Side-chain substitutions in a nanobody against phosphoserine phosphatase

The target is phosphoserine phosphatase from Methanosarcina siciliae, possibly a single domain of it: MRNIELASQLVAAQAEKNEIKNSLKTDSGNQEIILKKIEKMTNTINEKSEAVDSIPEGLTATEVAVVRIARQDEIERIKLEKQRLRDLLGVE

The starting binder is a 124-residue nanobody: QVQLQESGGGLVQAGGSLRLSCAASGRTSILNILGWFRQAPGKEREFVAAVSVESGRTYYADSVKGRFTISRDNAKNTVFLQMNSLKPEDTAVYYCAGVEYDLSPSRINIYNYWGKGTQVTVSS

Co-folded model of the target and the binder:
């Protein structure tokens, strides 16, 4: 079972944020949390996209290909989850 | 443990077609990407095609775009490579590959798993 990176951080802070979480159960509070996740995901996509071709020295051509595909797939997975969250909020 | 088993290789004339299969077994839930690499004699193993397990997005080497199609049967953890318009330069041992990567905030690790390979020979 895998959580998106941003979601796993929320679990670690659960106990100290319980009272704040009750106030964030409103529709507007939930929307703000999701919007912040979307912003962080956008920044992560940008950073990783700039690094896609940053290949460590000493790798074989096979290893380079594996690294490139893994990095591209990671970015695409984040883009898909970002779009799912945008669809949830009804924004484009 | 991940085990990958290829099948479907053989001898075919140029212009012909073959369909390769790869069955993944064991701890297959850890795999993010399933795909194909190939190795001709005296050359390094090169990327051919891959598919994302979660998104279904496909990736192809430029040399095979338009001729090869990768697909996946989720129910069986099986990936297929349909190879059309085969050329003698497609002659190689084709390896099924599984790729695991970790997206945790603290690290990014990439691991790959290989099948034993299946020979594809394209005669002119």
């Amino acid at each position: 079972m895998r959580n998106i990176e941003l979601a796993s951080q929320l679990v670690a802070a659960q106990a100290e944020k319980n009272e704040i979480k009750n106030s964030l159960k409103t529709d507007s509070g939930n929307q703000e949390i999701i919007l912040k996740k979307i912003e962080k995901m956008t920044n992560t996509i940008n950073e990783k996209s700039e690094a896609v071709d940053s290949i460590p020295e000493g790798l074989t051509a096979t290893e380079v290909a594996v690294v490139r595909i893994a990095r591209q797939d990671e970015i695409e997975r984040i883009k898909l989850e970002k779009q799912r969250l945008r669809d949830l909020l009804g924004v484009e | 443990q991940v085990q990958l088993q290829e099948s479907g290789g053989g001898l075919v004339q140029a212009g012909g077609s073959l369909r390769l299969s790869c069955a993944a077994s064991g701890r297959t839930s850890i795999l993010n990407i399933l795909g194909w690499f190939r190795q001709a004699p005296g050359k390094e193993r090169e990327f051919v095609a891959a598919v994302s397990v979660e998104s279904g997005r496909t990736y192809y080497a430029d040399s095979v775009k338009g001729r090869f199609t990768i697909s996946r049967d989720n129910a069986k953890n099986t990936v297929f490579l349909q190879m059309n318009s085969l050329k003698p330069e497609d002659t190689a041992v084709y390896y099924c590959a599984g790729v695991e990567y970790d997206l945790s905030p603290s690290r990014i690790n990439i691991y790959n798993y290989w099948g034993k390979g299946t020979q594809v020979t394209v005669s002119s």

The site is a helical stretch of the target. Thr62, Ala65, Val66, Val67, Ile69 and Ala70 form a largely nonpolar patch, followed by the charged Asp73, Glu74, Glu76 and Arg77. Numbering is sequential along each chain and follows no antibody scheme. All structures and changes in binding are computational predictions, unconfirmed by measurement. Each variant is compared with the parent, the best design so far.

1. Changing isoleucine 33 to phenylalanine in CDR1 and arginine 57 to asparagine in CDR2 is predicted to be very harmful. In the parent, Ile33 rests on the target's Ile69 and Asp73, while Arg57 forms a salt bridge with its Glu76. The variant has no reliable docked structure, so crowding by the ring is only a guess. Both substitutions are dropped.

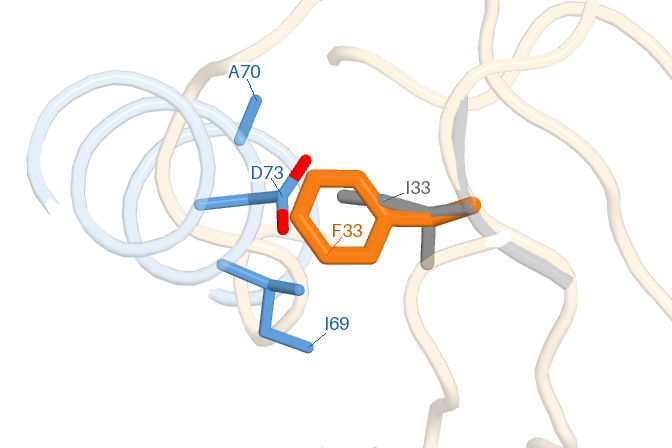
Isoleucine 33 to phenylalanine, overlaid on the parent's pose near target Ile69, Ala70 and Asp73, with the old side chain gray, the new one orange and target residues blue. Only one of the repeated predictions is pictured each time, with dashes for its possible hydrogen bonds; the description keeps to bonds found in a majority of the models.

2. Serine 52 to arginine in CDR2, with leucine 103 to aspartate in CDR3, is also predicted to be strongly harmful. Ser52 hydrogen-bonds to target Asp73, and Leu103 lies against target Glu74. Arginine may be too long and aspartate may be repelled by Glu74, but no dependable pose emerges to test either idea. The parent stays.

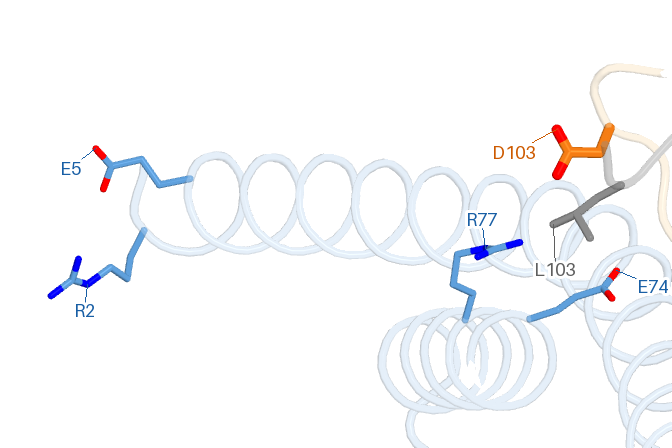
Leucine 103 to aspartate, with target Arg2, Glu5, Glu74 and Arg77.

3. On its own, arginine 57 to isoleucine is predicted to be helpful. The salt bridge disappears, but Ile57 still touches target Glu76 and also reaches Leu80, while binder Tyr59 gains contact with target Gln72. An exposed salt bridge competes with water, so nonpolar packing may be worth more here. This variant becomes the parent.

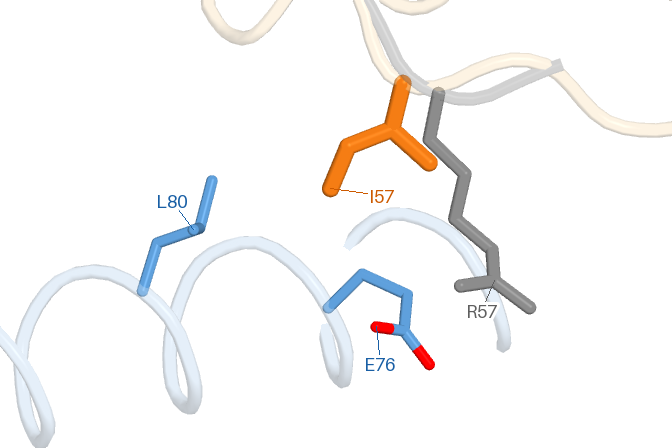
Arginine 57 to isoleucine, with target Glu76 and Leu80.

4. Serine 52 to valine is predicted to be helpful. Val52 packs against target Asp73 where serine made a hydrogen bond, and the pose shifts. Binder Ser55 now bonds to Asp73 and touches target Arg77. In the framework, Phe47 gains target Ala65 as Phe37 loses Ala65 and Val66, and binder Ile33 leaves Asp73. The benefit may come from this broader rearrangement. Val52 is carried forward.

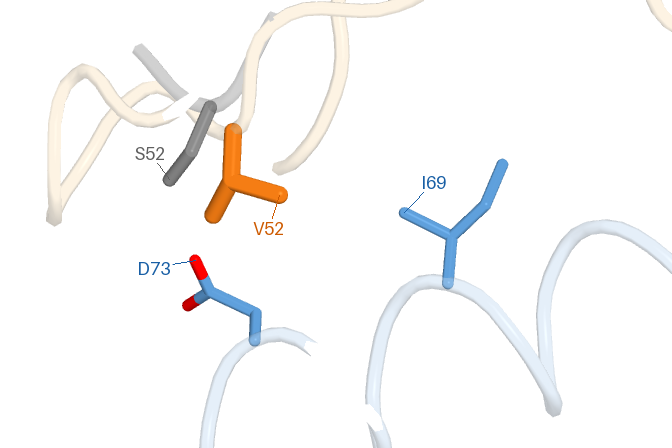
Serine 52 to valine, with the old binder overlaid on the new pose beside target Ile69 and Asp73.

5. The pairing of serine 55 to glutamine in CDR2 and asparagine 112 to proline in CDR3 is predicted to be severely harmful. Ser55 holds the new bond to target Asp73, whereas Asn112 only grazes target Thr62 and Val66. Glutamine could overshoot its partner, or proline could distort the loop. With no trustworthy pose the cause is unresolved, and neither is kept.

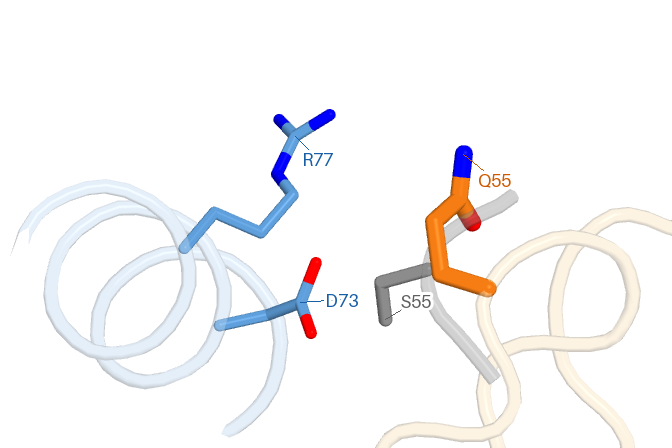
Serine 55 to glutamine, overlaid on the parent's pose near target Asp73 and Arg77.

6. Valine 52 to isoleucine, together with tyrosine 111 to leucine in CDR3, is predicted to be harmful. Ile52 still meets target Asp73, and neither side chain at 111 contacts the target consistently. Binder Arg45 gains packing on target Thr62, but the binder's Ile33, Ser55 and Tyr59 lose it on the target's Ile69, Arg77 and Glu76, respectively. Extra bulk at 52 or altered loop support at 111 might be responsible. The parent is unchanged.

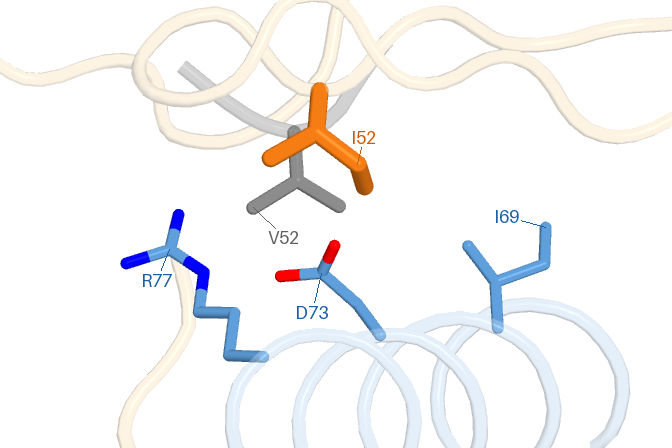
Valine 52 to isoleucine, with target Ile69, Asp73 and Arg77.

7. Isoleucine 33 to proline is predicted to be very harmful. Ile33 provides a nonpolar contact with target Ile69, and the variant cannot be docked convincingly. Proline reaches less far, restricts the backbone and lacks an amide hydrogen, any of which could unsettle CDR1. Isoleucine stays.

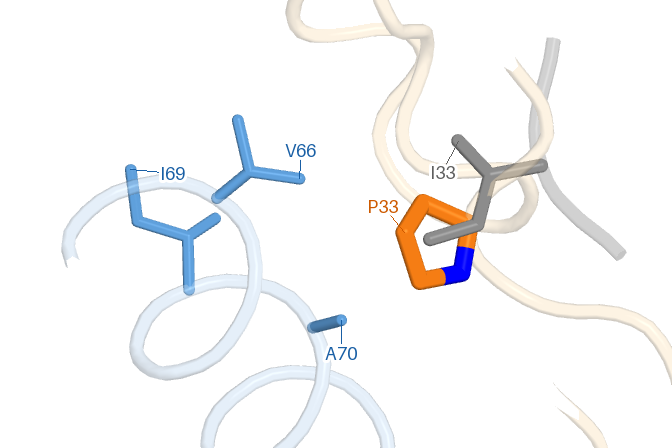
Isoleucine 33 to proline, with target Val66, Ile69 and Ala70.

8. In CDR3, tyrosine 101 to isoleucine is predicted to be harmless, though no improvement. Tyrosine covers target Val66 and Ala70, while isoleucine keeps only Val66 and binder Leu103 takes over Ala70. Small gains in the framework accompany lost packing by binder Ile33 and Ile110. These trades appear to cancel, suggesting that the ring is dispensable. The parent is retained.

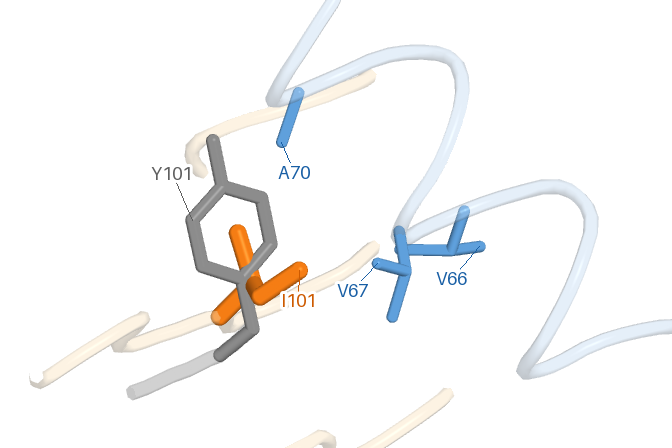
Tyrosine 101 to isoleucine, with target Val66, Val67 and Ala70.

9. Glutamate 54 to serine, in CDR2, is predicted to be neutral. A salt bridge with target Arg77 gives way to a faint contact. Binder Arg45 picks up target Thr62, and Tyr59 lets go of target Glu76. This ion pair seems to contribute little, but serine offers no advantage and is not adopted.

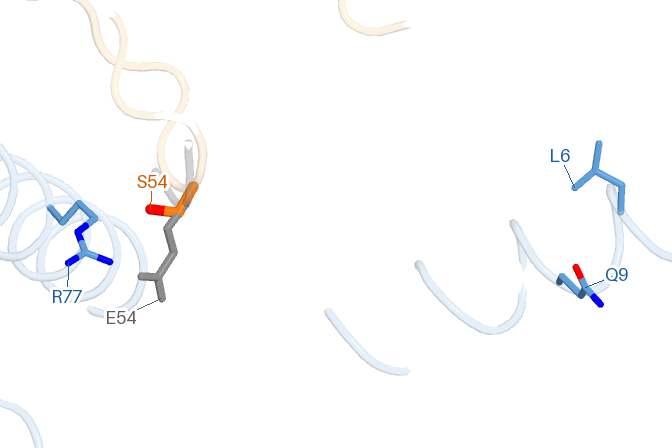
Glutamate 54 to serine, with target Leu6, Gln9 and Arg77.

10. Substituting both glutamate 54 to tryptophan and leucine 103 to tryptophan is predicted to be harmful. Trp54 trades the salt bridge for a hydrogen bond to target Asp73 and packing from there to Leu80. Trp103 leaves target Val67 for Asp73, Glu74 and Arg77. The pose shifts, and although binder Tyr101 gains a bond to Asp73, Ser55 loses its own and Tyr59 loses one to the Asp73 backbone. The rings may displace better interactions than they add. Both are discarded.

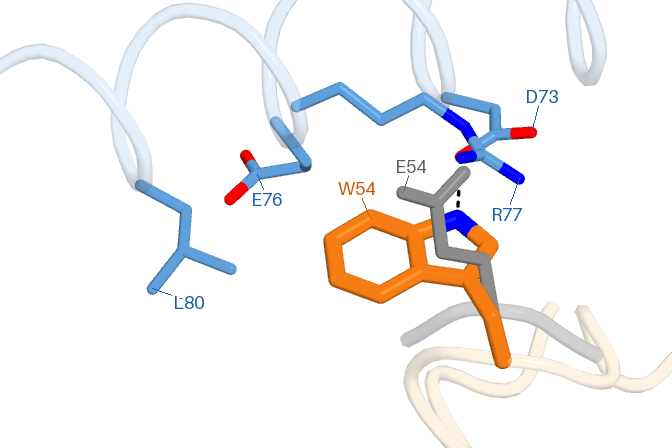
Glutamate 54 to tryptophan, with the old binder overlaid on the new pose beside target Asp73, Glu76, Arg77 and Leu80.

11. Two CDR2 substitutions, glutamate 54 to aspartate and tyrosine 59 to glutamate, are predicted to be highly harmful. The parent's Tyr59 spans target Ile69, Gln72, Asp73 and Glu76 and hydrogen-bonds to Asp73. Glutamate would remove the ring and put negative charge beside two acids, while Asp54 has less reach toward target Arg77. No reliable pose confirms either explanation, and the parent stands.

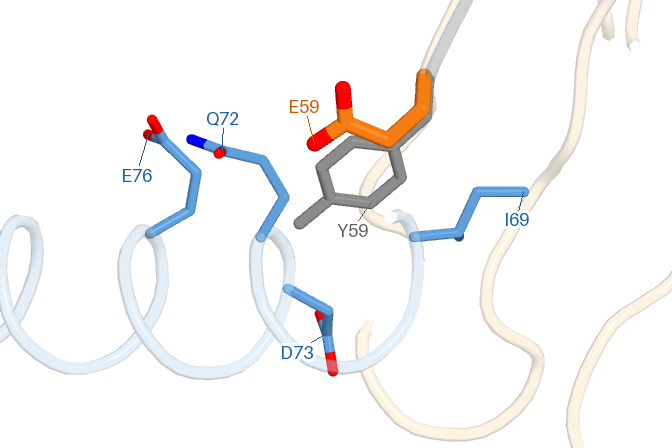
Tyrosine 59 to glutamate, with target Ile69, Gln72, Asp73 and Glu76.

12. Isoleucine 33 to leucine, combined with asparagine 112 to phenylalanine, is predicted to be helpful. Leu33 preserves the contact with target Ile69. Phe112 lies across target Thr62, Glu63 and Val66, where asparagine hardly reached the surface. Binder Arg45 gains packing on Thr62 as Trp114 loses it, and Tyr59 leaves target Glu76. The ring plausibly covers more nonpolar surface, but neither substitution is tested alone. Both enter the parent.

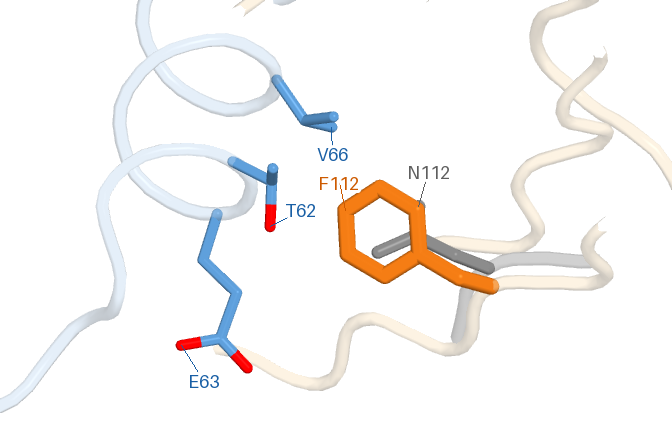
Asparagine 112 to phenylalanine, with target Thr62, Glu63 and Val66.

13. Leucine 103 to methionine is predicted to be harmless, with no real gain. Methionine keeps leucine's contact with target Val67 and adds Val66 and Ala70. The cost of ordering a more flexible side chain may offset the wider coverage. Leucine remains.

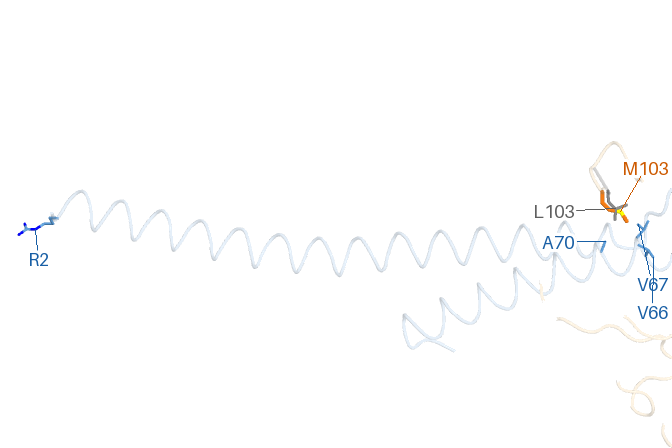
Leucine 103 to methionine, with target Arg2, Val66, Val67 and Ala70.

14. Serine 55 to tyrosine with tyrosine 59 to lysine is predicted to be very harmful. Tyr55 hydrogen-bonds to target Arg77 instead of Asp73. Lys59 keeps only target Ile69, giving up Gln72 and Asp73. Binder Leu33 gains target Val66, while Glu54 loses its packing on Arg77. Both hydrogen bonds to Asp73 are gone, a likely reason for the decline. The variant is set aside.

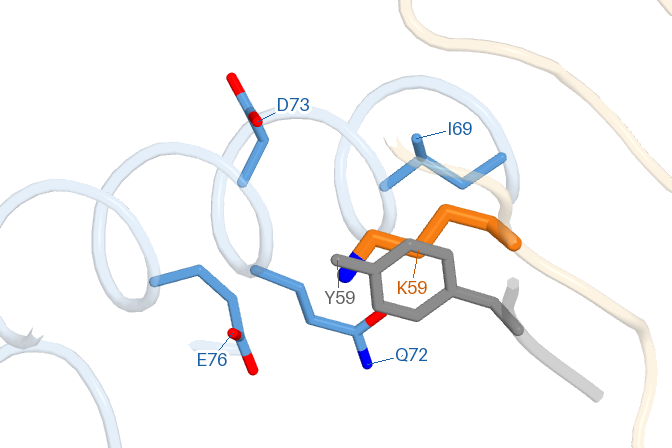
Tyrosine 59 to lysine, with target Ile69, Gln72, Asp73 and Glu76.

15. Tyrosine 59 to arginine plus phenylalanine 112 to arginine is predicted to be strongly harmful. The parent's rings cover target Ile69, Gln72 and Asp73 at one end of the site and Thr62, Glu63 and Val66 at the other. The variant yields no credible pose, suggesting that positive charge near these acids does not make up for the lost rings. Both aromatics stay.

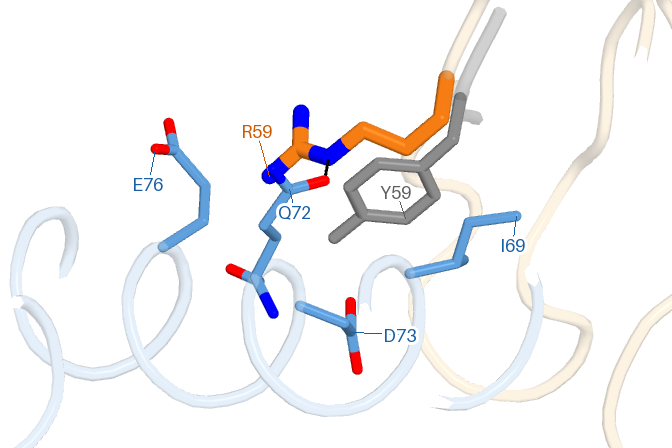
Tyrosine 59 to arginine, with target Ile69, Gln72, Asp73 and Glu76.

16. The reversion of valine 52 to serine is predicted to be neutral. Packing on target Asp73 becomes a hydrogen bond again. Valine's earlier advantage may therefore depend on context, since the parent now carries Leu33 and Phe112, but the contacts do not explain the difference. Val52 is kept.

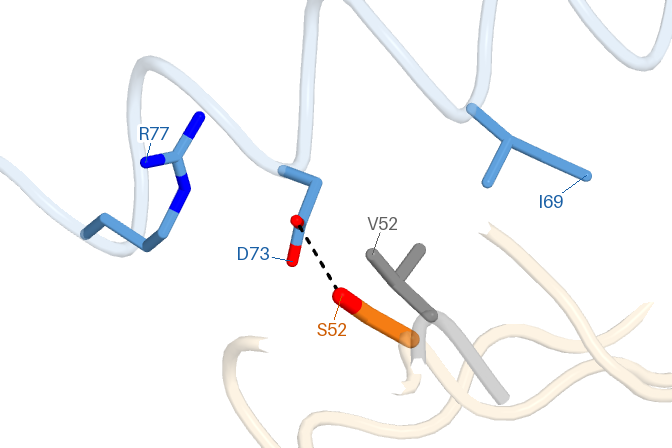
Valine 52 to serine, with target Ile69, Asp73 and Arg77.

The best design is variant 12, carrying Leu33, Val52, Ile57 and Phe112: QVQLQESGGGLVQAGGSLRLSCAASGRTSILNLLGWFRQAPGKEREFVAAVVVESGITYYADSVKGRFTISRDNAKNTVFLQMNSLKPEDTAVYYCAGVEYDLSPSRINIYFYWGKGTQVTVSS

It is predicted to bind far better than the starting nanobody, although its modelled interface is only moderately confident.

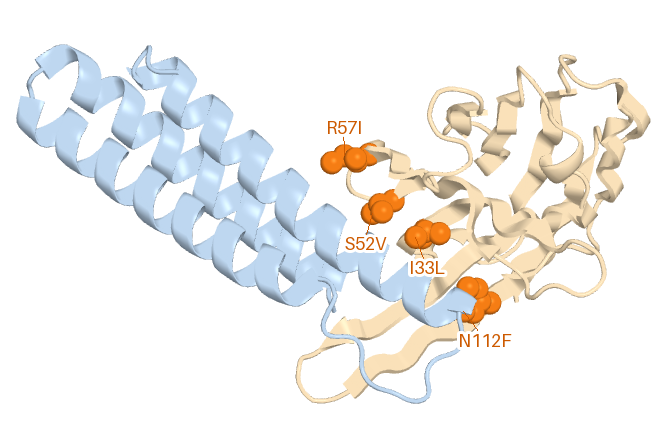
The final complex, with the target pale blue, the binder pale orange and side chains that differ from the start as orange spheres.

The predictions favor a binder that covers the target's nonpolar patch and hydrogen-bonds to its Asp73. On the patch, that means leucine or isoleucine at binder position 33 against target Ile69, and Phe112, favored together with Leu33, over target Thr62 and Val66. Framework Phe37, Arg45 and Phe47 and CDR3 Val99 and Ile110 add packing. Position 101 accepts tyrosine or isoleucine, and 103 leucine or methionine.

Around target Asp73, the predictions favor binder Ser55 and Tyr59 as hydrogen-bond partners, with a small valine or serine at 52. Isoleucine is preferred to arginine at 57, although it makes no steady contact in the final model, and the salt bridges from 54 and 57 appear dispensable. Proline at 33 is disfavored. Charged residues at 59, larger ones at 52 or 55, and tryptophans at 54 and 103 also look best avoided, though each is seen only alongside a second substitution.